What a nanobody needs to grip an acidic helix beside a proline-rich loop

Some protein surfaces ask for one kind of chemistry. This one asks for several at once. The target is a DUF4806 domain-containing protein from Clupeocephala, a large group of bony fishes, and the sequence used here may be only one domain of it. At the chosen site, one helix carries the acidic residues E31, D32 and E35, then turns greasy at A38 and L39. Beside it runs a loop, P14 to V23, rich in proline and with polar backbone that a binder could reach. A44, V45 and K48 add a further patch, part greasy and part positively charged. A binder has to satisfy charge, grease and exposed backbone together.

The binder is a nanobody, a single antibody domain that makes contact through three loops, CDR1, CDR2 and CDR3. Residues are numbered sequentially along each chain. All the structures and all the shifts in binding described here are computed; none has been measured.

Target sequence: MGEMAEGRTPASGPATNQGPFPVQLPITNEEDFNEAEALLKTEAVRQKMIARLAMVGGTSSTCMIRRMLAAALTNGLACKFSWAGKAYKHSEAKLPFRDTCLQDCMFVASRQCDRKLTQQTFSDIVKNWLRYAPWRAGGLKKN

Starting nanobody: QVQLQESGGGLVQPGGSLRLSCAASGTNYRMYAMGWYRQAPGKERELVASISSNGYTIYAESVEGRFTISRDNVKNTLYLQMNSLKPEDTAMYYCRDTVRDSWGQGTQVTVSS

Predicted complex (target, then binder):
Amino acid sequence: MGEMAEGRTPASGPATNQGPFPVQLPITNEEDFNEAEALLKTEAVRQKMIARLAMVGGTSSTCMIRRMLAAALTNGLACKFSWAGKAYKHSEAKLPFRDTCLQDCMFVASRQCDRKLTQQTFSDIVKNWLRYAPWRAGGLKKN
Amino acid sequence: QVQLQESGGGLVQPGGSLRLSCAASGTNYRMYAMGWYRQAPGKERELVASISSNGYTIYAESVEGRFTISRDNVKNTLYLQMNSLKPEDTAMYYCRDTVRDSWGQGTQVTVSS
Repeated sequence: MGEMAEGRTPASGPATNQGPFPVQLPITNEEDFNEAEALLKTEAVRQKMIARLAMVGGTSSTCMIRRMLAAALTNGLACKFSWAGKAYKHSEAKLPFRDTCLQDCMFVASRQCDRKLTQQTFSDIVKNWLRYAPWRAGGLKKN
Repeated sequence: QVQLQESGGGLVQPGGSLRLSCAASGTNYRMYAMGWYRQAPGKERELVASISSNGYTIYAESVEGRFTISRDNVKNTLYLQMNSLKPEDTAMYYCRDTVRDSWGQGTQVTVSS
């Protein structure tokens, strides 16, 4: 235990210095992603993730969102996702990213830096990043 | 399928201690986020404590400082050390595998005055 009363529930929010960060980043596989999603349903964890992602930064919203995605997911895992989860012709079905807690955290974090960012602009950037994951280092089509 | 089996409940006097265990098993089972919940008669089931695979913990305010959640990833066992027990801690305590949304059968904790 850290303090003699170790195990106390964090007050929530990024100002606490309790324990390890709840989700190890980047997430590398589907099992760890499913754990992250389950944890993110807790508001305290959600707020910590938003704060962590907001710290990533970037010179533009597009740059920042791409940096958030790369910080959160390896390219290998990203290859398993599409925005809506629809399979492309002759490929296996994809996991939908649109409905994830992690996607929500990224959008909220991005809005902290760009108050005019729309969901449409955010989703377009994410769709594009997911589409090209197989051709980046560590992706399924690039070794 | 995951199977969860709680143990360690019982009758204890106020101020006493109990340690609950939850043995988790299943084909190729690996323990991820786990939690303890409790339900008193006539009340809704509530979170008591949870712990992630990398050790991040959350406690209900009502048990903060008195209960400690822990895990043994080799034995796939979840623990709850309950100290300074109060009559209001009386409830059926359930282990949950949060990722698979699976529950154990529960173990009764009764704190008698």

In the starting model, CDR1 and CDR3 lie against the acidic helix, while CDR2 spans the helix, the loop and the V45/K48 patch. Each step below tries one or two changes on the baseline, the best design so far.

Q: Step 1. N54 sits in CDR2. What does N54→F do?

A: It brings a large predicted loss, so the baseline keeps N54. In the baseline, the N54 side chain hydrogen-bonds to the backbone of the target's F21. With F54 the model no longer settles on a placement for the binder, so there are no new contacts to compare. A likely factor is that phenylalanine's side chain cannot form hydrogen bonds.

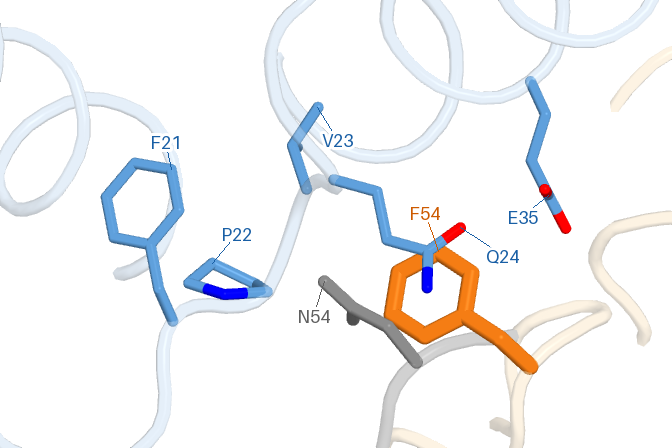
The N54→F change near target residues F21, P22, V23, Q24 and E35, with the old side chain in gray, the new one in orange and the target's residues in blue. These views use one predicted model apiece and draw its polar contacts as dashes; a bond that most other predictions lack is treated as absent in the text.

Q: Step 2. I58 is further along CDR2. What if it is trimmed, I58→A?

A: Predicted affinity stays about the same, and the baseline is unchanged. I58 packs against the target's T42; A58 makes only a slight contact with T16, and the binder shifts in the model. The isoleucine's bulk seems to contribute little here.

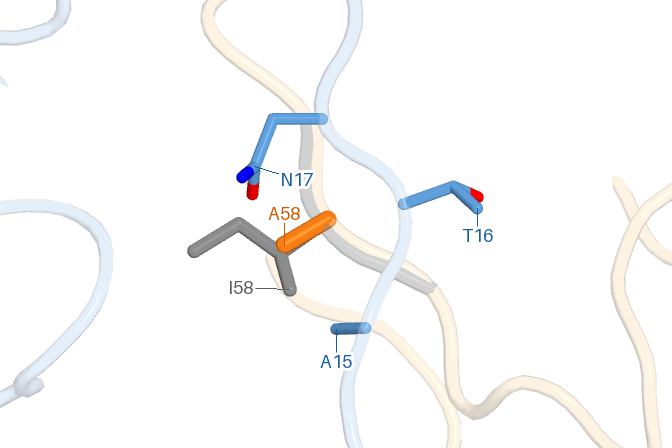
The I58→A change near target residues A15, T16 and N17, with the old binder laid onto the new pose.

Q: Step 3. Two changes come together: Y32→R in CDR1 and S52→A in CDR2. How does the pair fare?

A: Predicted affinity increases, and both changes join the baseline. Y32 packs on the target's E31 and E35. R32 keeps that packing and adds salt bridges with E31, D32 and E35, a natural match of positive to negative charge. A52 still packs on L39, as S52 did. The pose also shifts: Y56 gains packing on F21 and T98 on A38, while I58 loses T42. The pair was not separated, so the arginine's share of the gain is an inference.

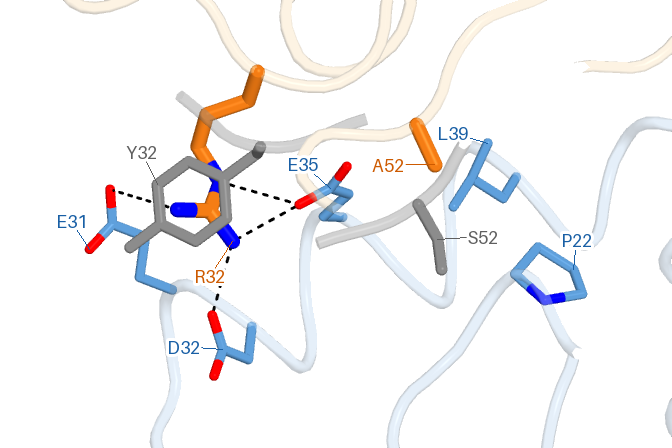
The Y32→R and S52→A changes near target residues P22, E31, D32, E35 and L39.

Q: Step 4. What happens when CDR2 takes Y56→M and I58→P together?

A: There is a large predicted loss, and neither change is kept. In the baseline, Y56 packs along the target's loop from G19 to P22 and hydrogen-bonds to K48, while I58 only grazes A44 and V45. The altered binder finds no reliable placement. Methionine lacks tyrosine's ring and hydroxyl, which may matter, but proline came with it and the blame can't be divided.

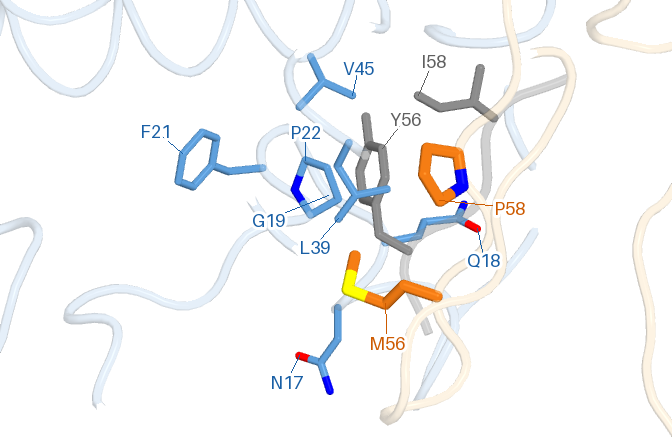
The Y56→M and I58→P changes near target residues N17, Q18, G19, F21, P22, L39 and V45.

Q: Step 5. What do S53→L and G55→D do, both in CDR2?

A: Predicted affinity drops sharply, and the baseline stands. S53 hydrogen-bonds to the target's E35 through both its backbone and its side chain; G55 lightly touches Q18. With both replaced, the model gives no dependable pose. Leucine cannot supply the side-chain hydrogen bond, a plausible part of the problem, though the aspartate may contribute too.

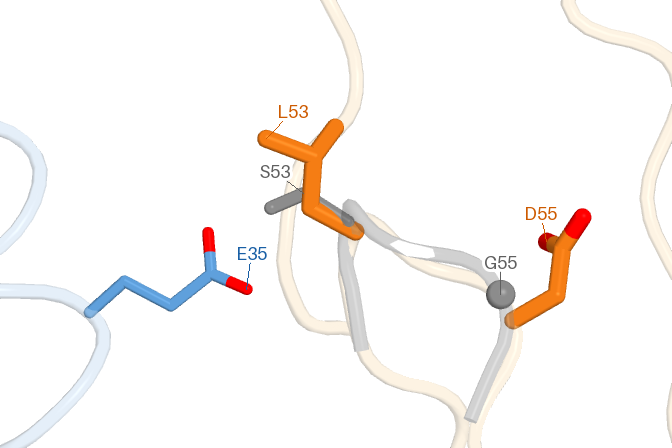
The S53→L and G55→D changes near target residue E35.

Q: Step 6. CDR1 gets a larger side chain, A33→Y, while CDR2 gets a smaller one, I58→A. What follows?

A: A predicted gain, and both changes enter the baseline. Residue 33 keeps its backbone hydrogen bond to the target's E35 and its packing on E35 and L39, and Y33 now reaches A38 as well. A58 has no steady contact. As the pose shifts, Y56 trades P20 and F21 for V45, V99 gains N34, and T98 loses A38. The tyrosine's extra greasy surface is a reasonable explanation, since I58→A alone changed little in step 2, but that was on an earlier baseline.

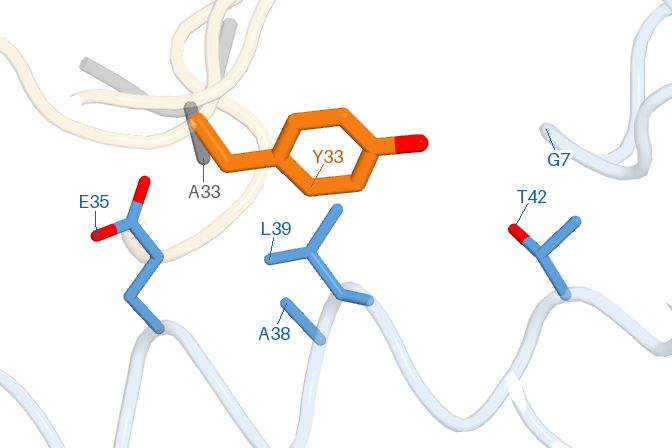
The A33→Y change near target residues G7, E35, A38, L39 and T42.

Q: Step 7. Y59 closes this stretch of CDR2. What does Y59→W bring?

A: Predicted affinity increases, and W59 becomes part of the baseline. Y59 has no steady contact with the target. W59 packs on A15, T16, N17 and Q18, its side chain hydrogen-bonds to the backbone of A15, and its backbone pairs with that of T16. The binder shifts as this happens. Tryptophan's larger aromatic surface probably helps it cover the loop.

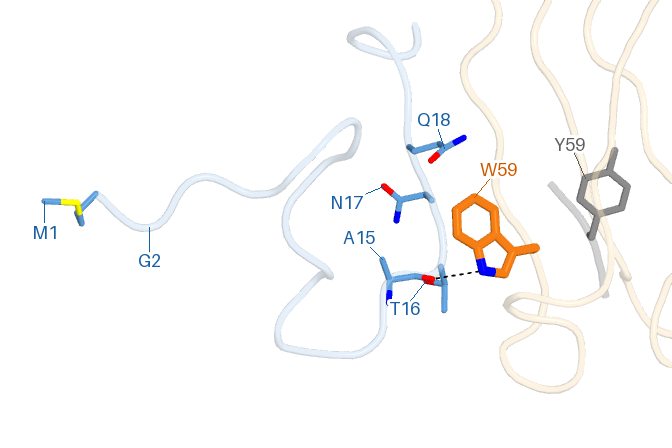
The Y59→W change near target residues M1, G2, A15, T16, N17 and Q18.

Q: Step 8. Can a small greasy residue replace the CDR2 tyrosine, Y56→V?

A: Not according to the prediction, which shows a large loss; Y56 stays. In the baseline it packs on the target's N17, P22, V45 and K48. V56 keeps P22 and picks up G19 and P20, but loses the other three. The pose shifts, and N54 loses its bond to F21's backbone, T57 its backbone pairing with Q18, and W59 its packing on N17. Valine is probably too small to span the same surface.

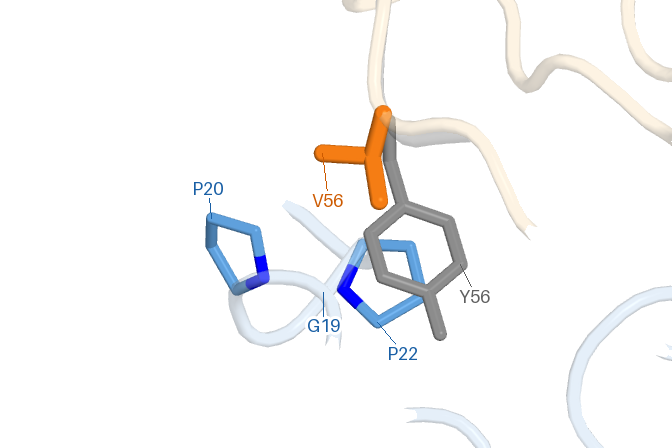
The Y56→V change near target residues G19, P20 and P22, with the old binder laid onto the new pose.

Q: Step 9. Position 54 in CDR2 is tested again, now with N54→L. What is the result?

A: A predicted loss, though not as severe as with phenylalanine, and N54 remains. N54 packs on the target's P20 and hydrogen-bonds to the backbone of F21. L54 packs on V23 and Q24 instead. The new greasy contacts apparently don't repay the lost hydrogen bond.

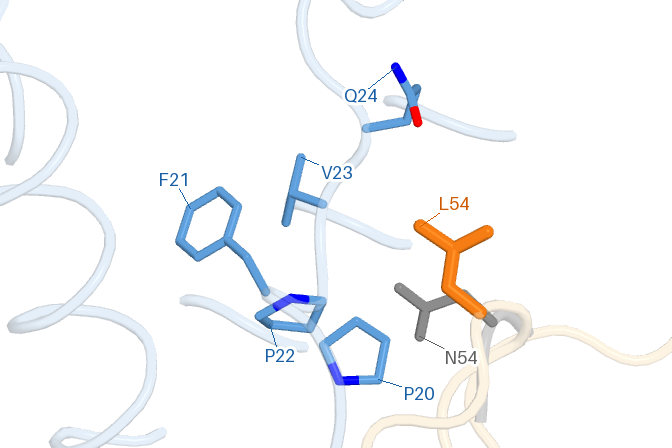
The N54→L change near target residues P20, F21, P22, V23 and Q24.

Q: Step 10. Y56→F keeps the ring in CDR2 and removes only the hydroxyl. Is that enough?

A: Predicted affinity decreases, so the baseline retains Y56. F56 still packs on the target's N17, P22 and V45 but loses K48. Elsewhere, L47 gains P14 and N54 gains P22, yet the design still falls behind. The hydroxyl's polarity seems to be worth something at this spot.

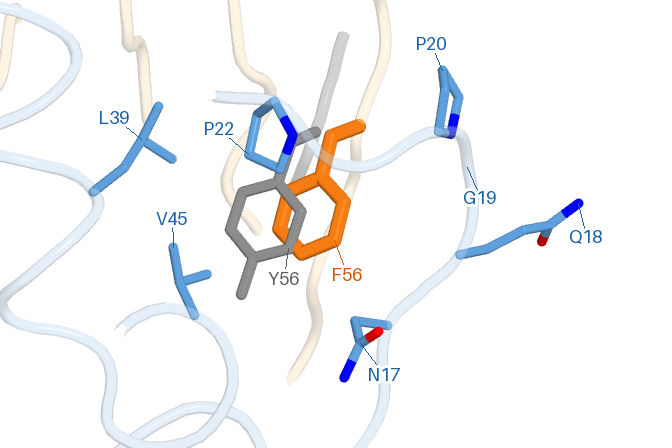
The Y56→F change near target residues N17, Q18, G19, P20, P22, L39 and V45.

Q: Step 11. What if CDR2 takes G55→E and T57→N together?

A: A large predicted loss, and both are dropped. G55 brushes the target's Q18 and P20, and T57 pairs backbone to backbone with Q18. After the changes the pose shifts and neither position holds a steady contact. The lost pairing fits the result, but the contacts don't show which change causes it.

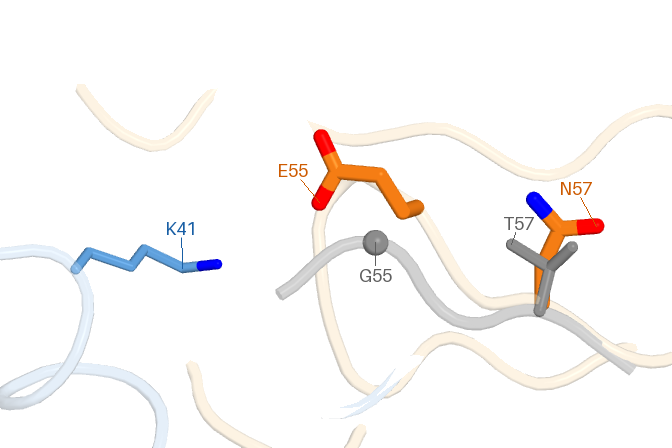
The T57→N and G55→E changes near target residue K41.

Q: Step 12. How does the baseline respond to G55→Q with Y56→I?

A: Predicted affinity falls heavily, and the baseline holds. The tyrosine's packing on the target's N17, P22, V45 and K48 is no longer seen, because the model finds no trustworthy placement. Isoleucine has neither ring nor hydroxyl, a likely handicap, though glutamine's part is unknown.

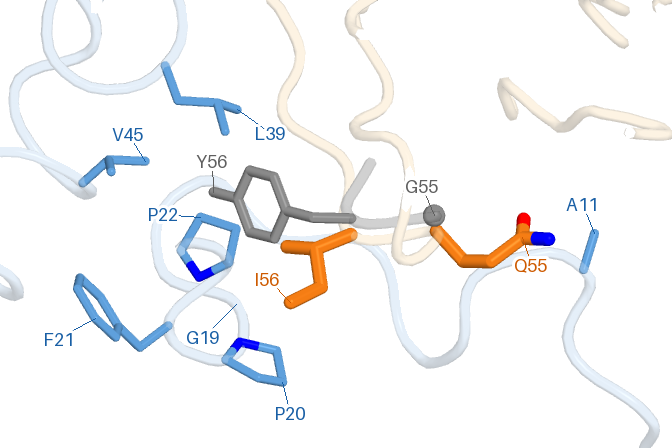
The Y56→I and G55→Q changes near target residues A11, G19, P20, F21, P22, L39 and V45.

Q: Step 13. What if the same two CDR2 positions become charged, G55→D and Y56→R?

A: Again a large predicted loss, and neither is adopted. The binder's position becomes uncertain, so the new side chains can't be read. Arginine would put positive charge where Y56 packs beside the target's K48, also positive, and repulsion may add to the loss of the ring. The aspartate's effect can't be separated.

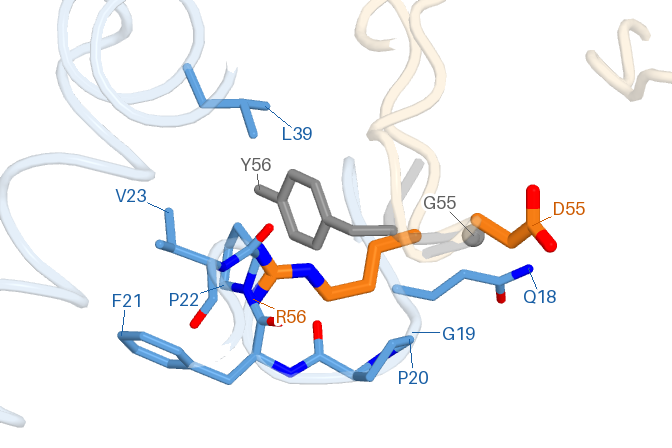
The Y56→R and G55→D changes near target residues Q18, G19, P20, F21, P22, V23 and L39, with the variant laid onto the earlier design's pose.

Q: Step 14. Isoleucine returns in CDR2 with a different partner: Y56→I and T57→H. What now?

A: The predicted loss is large once more, and the baseline is untouched. At stake are the tyrosine's packing and T57's backbone pairing with the target's Q18; no dependable pose remains to show what replaces them. Losing the aromatic ring is a plausible cause, but histidine may share in it.

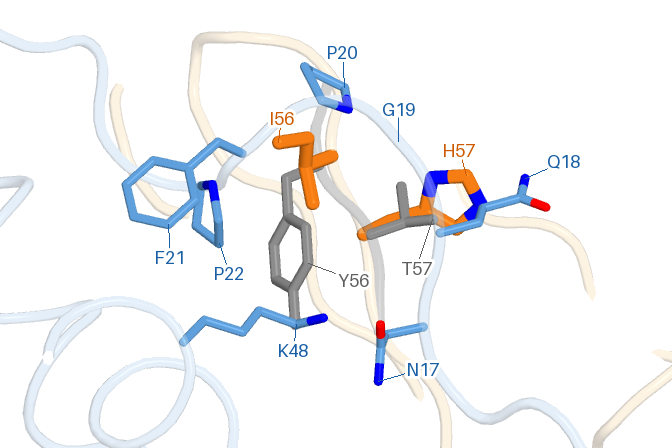
The Y56→I and T57→H changes near target residues N17, Q18, G19, P20, F21, P22 and K48, with the variant laid onto the earlier design's pose.

Q: Step 15. At the end of CDR2, what do A58→S and W59→F do together?

A: They cause a large predicted loss, so A58 and W59 stay. S58 trades packing on the target's N17 for a hydrogen bond to it and packing on P14. F59 keeps backbone pairing with A15 and T16, but the tryptophan's packing across A15 to Q18 and its side-chain hydrogen bond to A15's backbone disappear. Y56 also loses K48. Phenylalanine's smaller, nonpolar side chain is the likelier weakness, though the pair was tested only together.

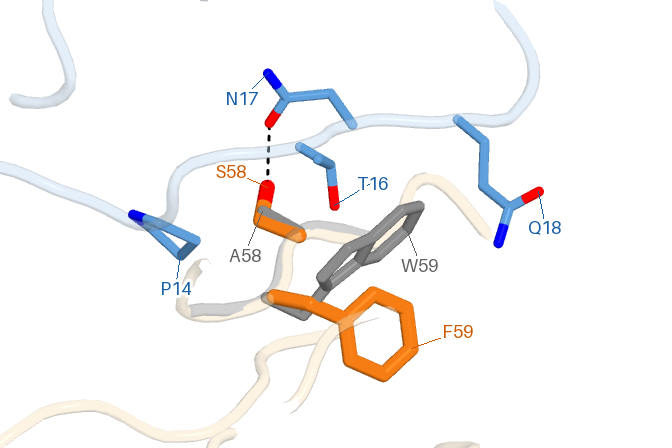
The W59→F and A58→S changes near target residues P14, T16, N17 and Q18, with the old binder laid onto the new pose.

Q: Step 16. What follows from Y33→K in CDR1 with G55→Q in CDR2?

A: A large predicted loss, and the baseline stays as it is. Y33 packs on the target's E35, A38 and L39 and hydrogen-bonds to T42. The changed binder has no reliable pose. Lysine could attract E35 but lacks an aromatic face for A38 and L39, which may be why it doesn't substitute; glutamine's role remains open.

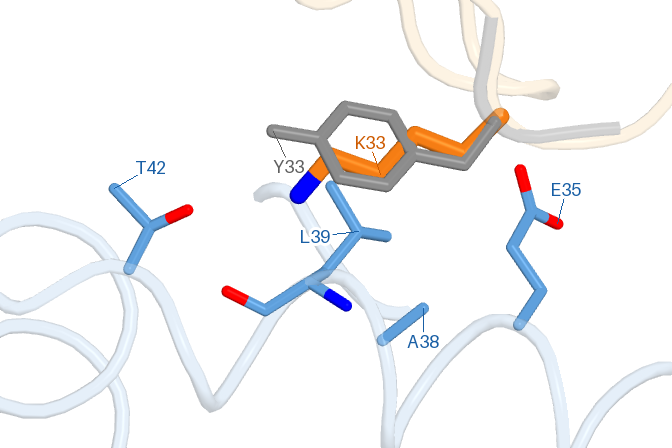
The Y33→K change near target residues E35, A38, L39 and T42, with the variant laid onto the earlier design's pose.

The best design overall is therefore the baseline set at step 7, carrying Y32→R, A33→Y, S52→A, I58→A and Y59→W. Its predicted affinity is far above the starting nanobody's, and its modelled interface is confident.

Final nanobody: QVQLQESGGGLVQPGGSLRLSCAASGTNYRMRYMGWYRQAPGKERELVASIASNGYTAWAESVEGRFTISRDNVKNTLYLQMNSLKPEDTAMYYCRDTVRDSWGQGTQVTVSS

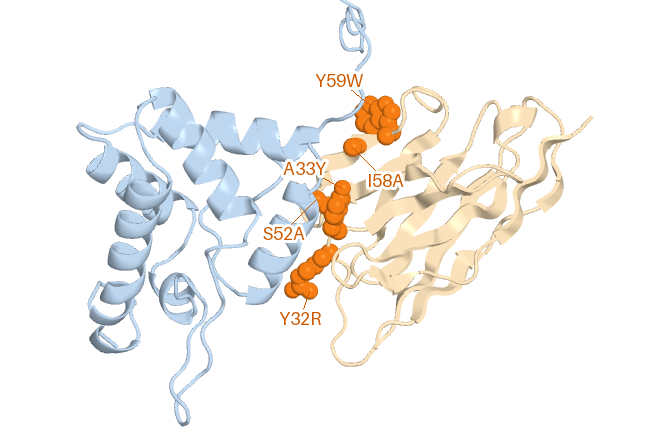
The whole final complex, with the target in pale blue, the binder in pale orange and the side chains that differ from the start as orange spheres.

What does this target want from a binder? On the acidic helix, the predictions favor a positive side chain at position 32, facing E31 and D32, and a tyrosine at 33 that packs on A38 and L39. Both arrived alongside other changes, so their individual worth is inferred. A small residue at 52 fits against L39, and S53 is worth keeping for its hydrogen bonds to E35.

Along the loop, the evidence is firmest where changes were made singly. Position 54 needs a polar side chain that can bond to F21's backbone; both greasy replacements lose. Position 56 needs the whole tyrosine, ring and hydroxyl, since even phenylalanine falls short. Position 59 favors tryptophan, which spreads over A15 to Q18. Position 58 asks for little, and alanine suffices.

Avoid greasy residues at 54 and anything but tyrosine at 56. Be wary of replacing G55 or T57: every design that did so lost heavily in prediction, but always with a second change, so neither position has been judged alone.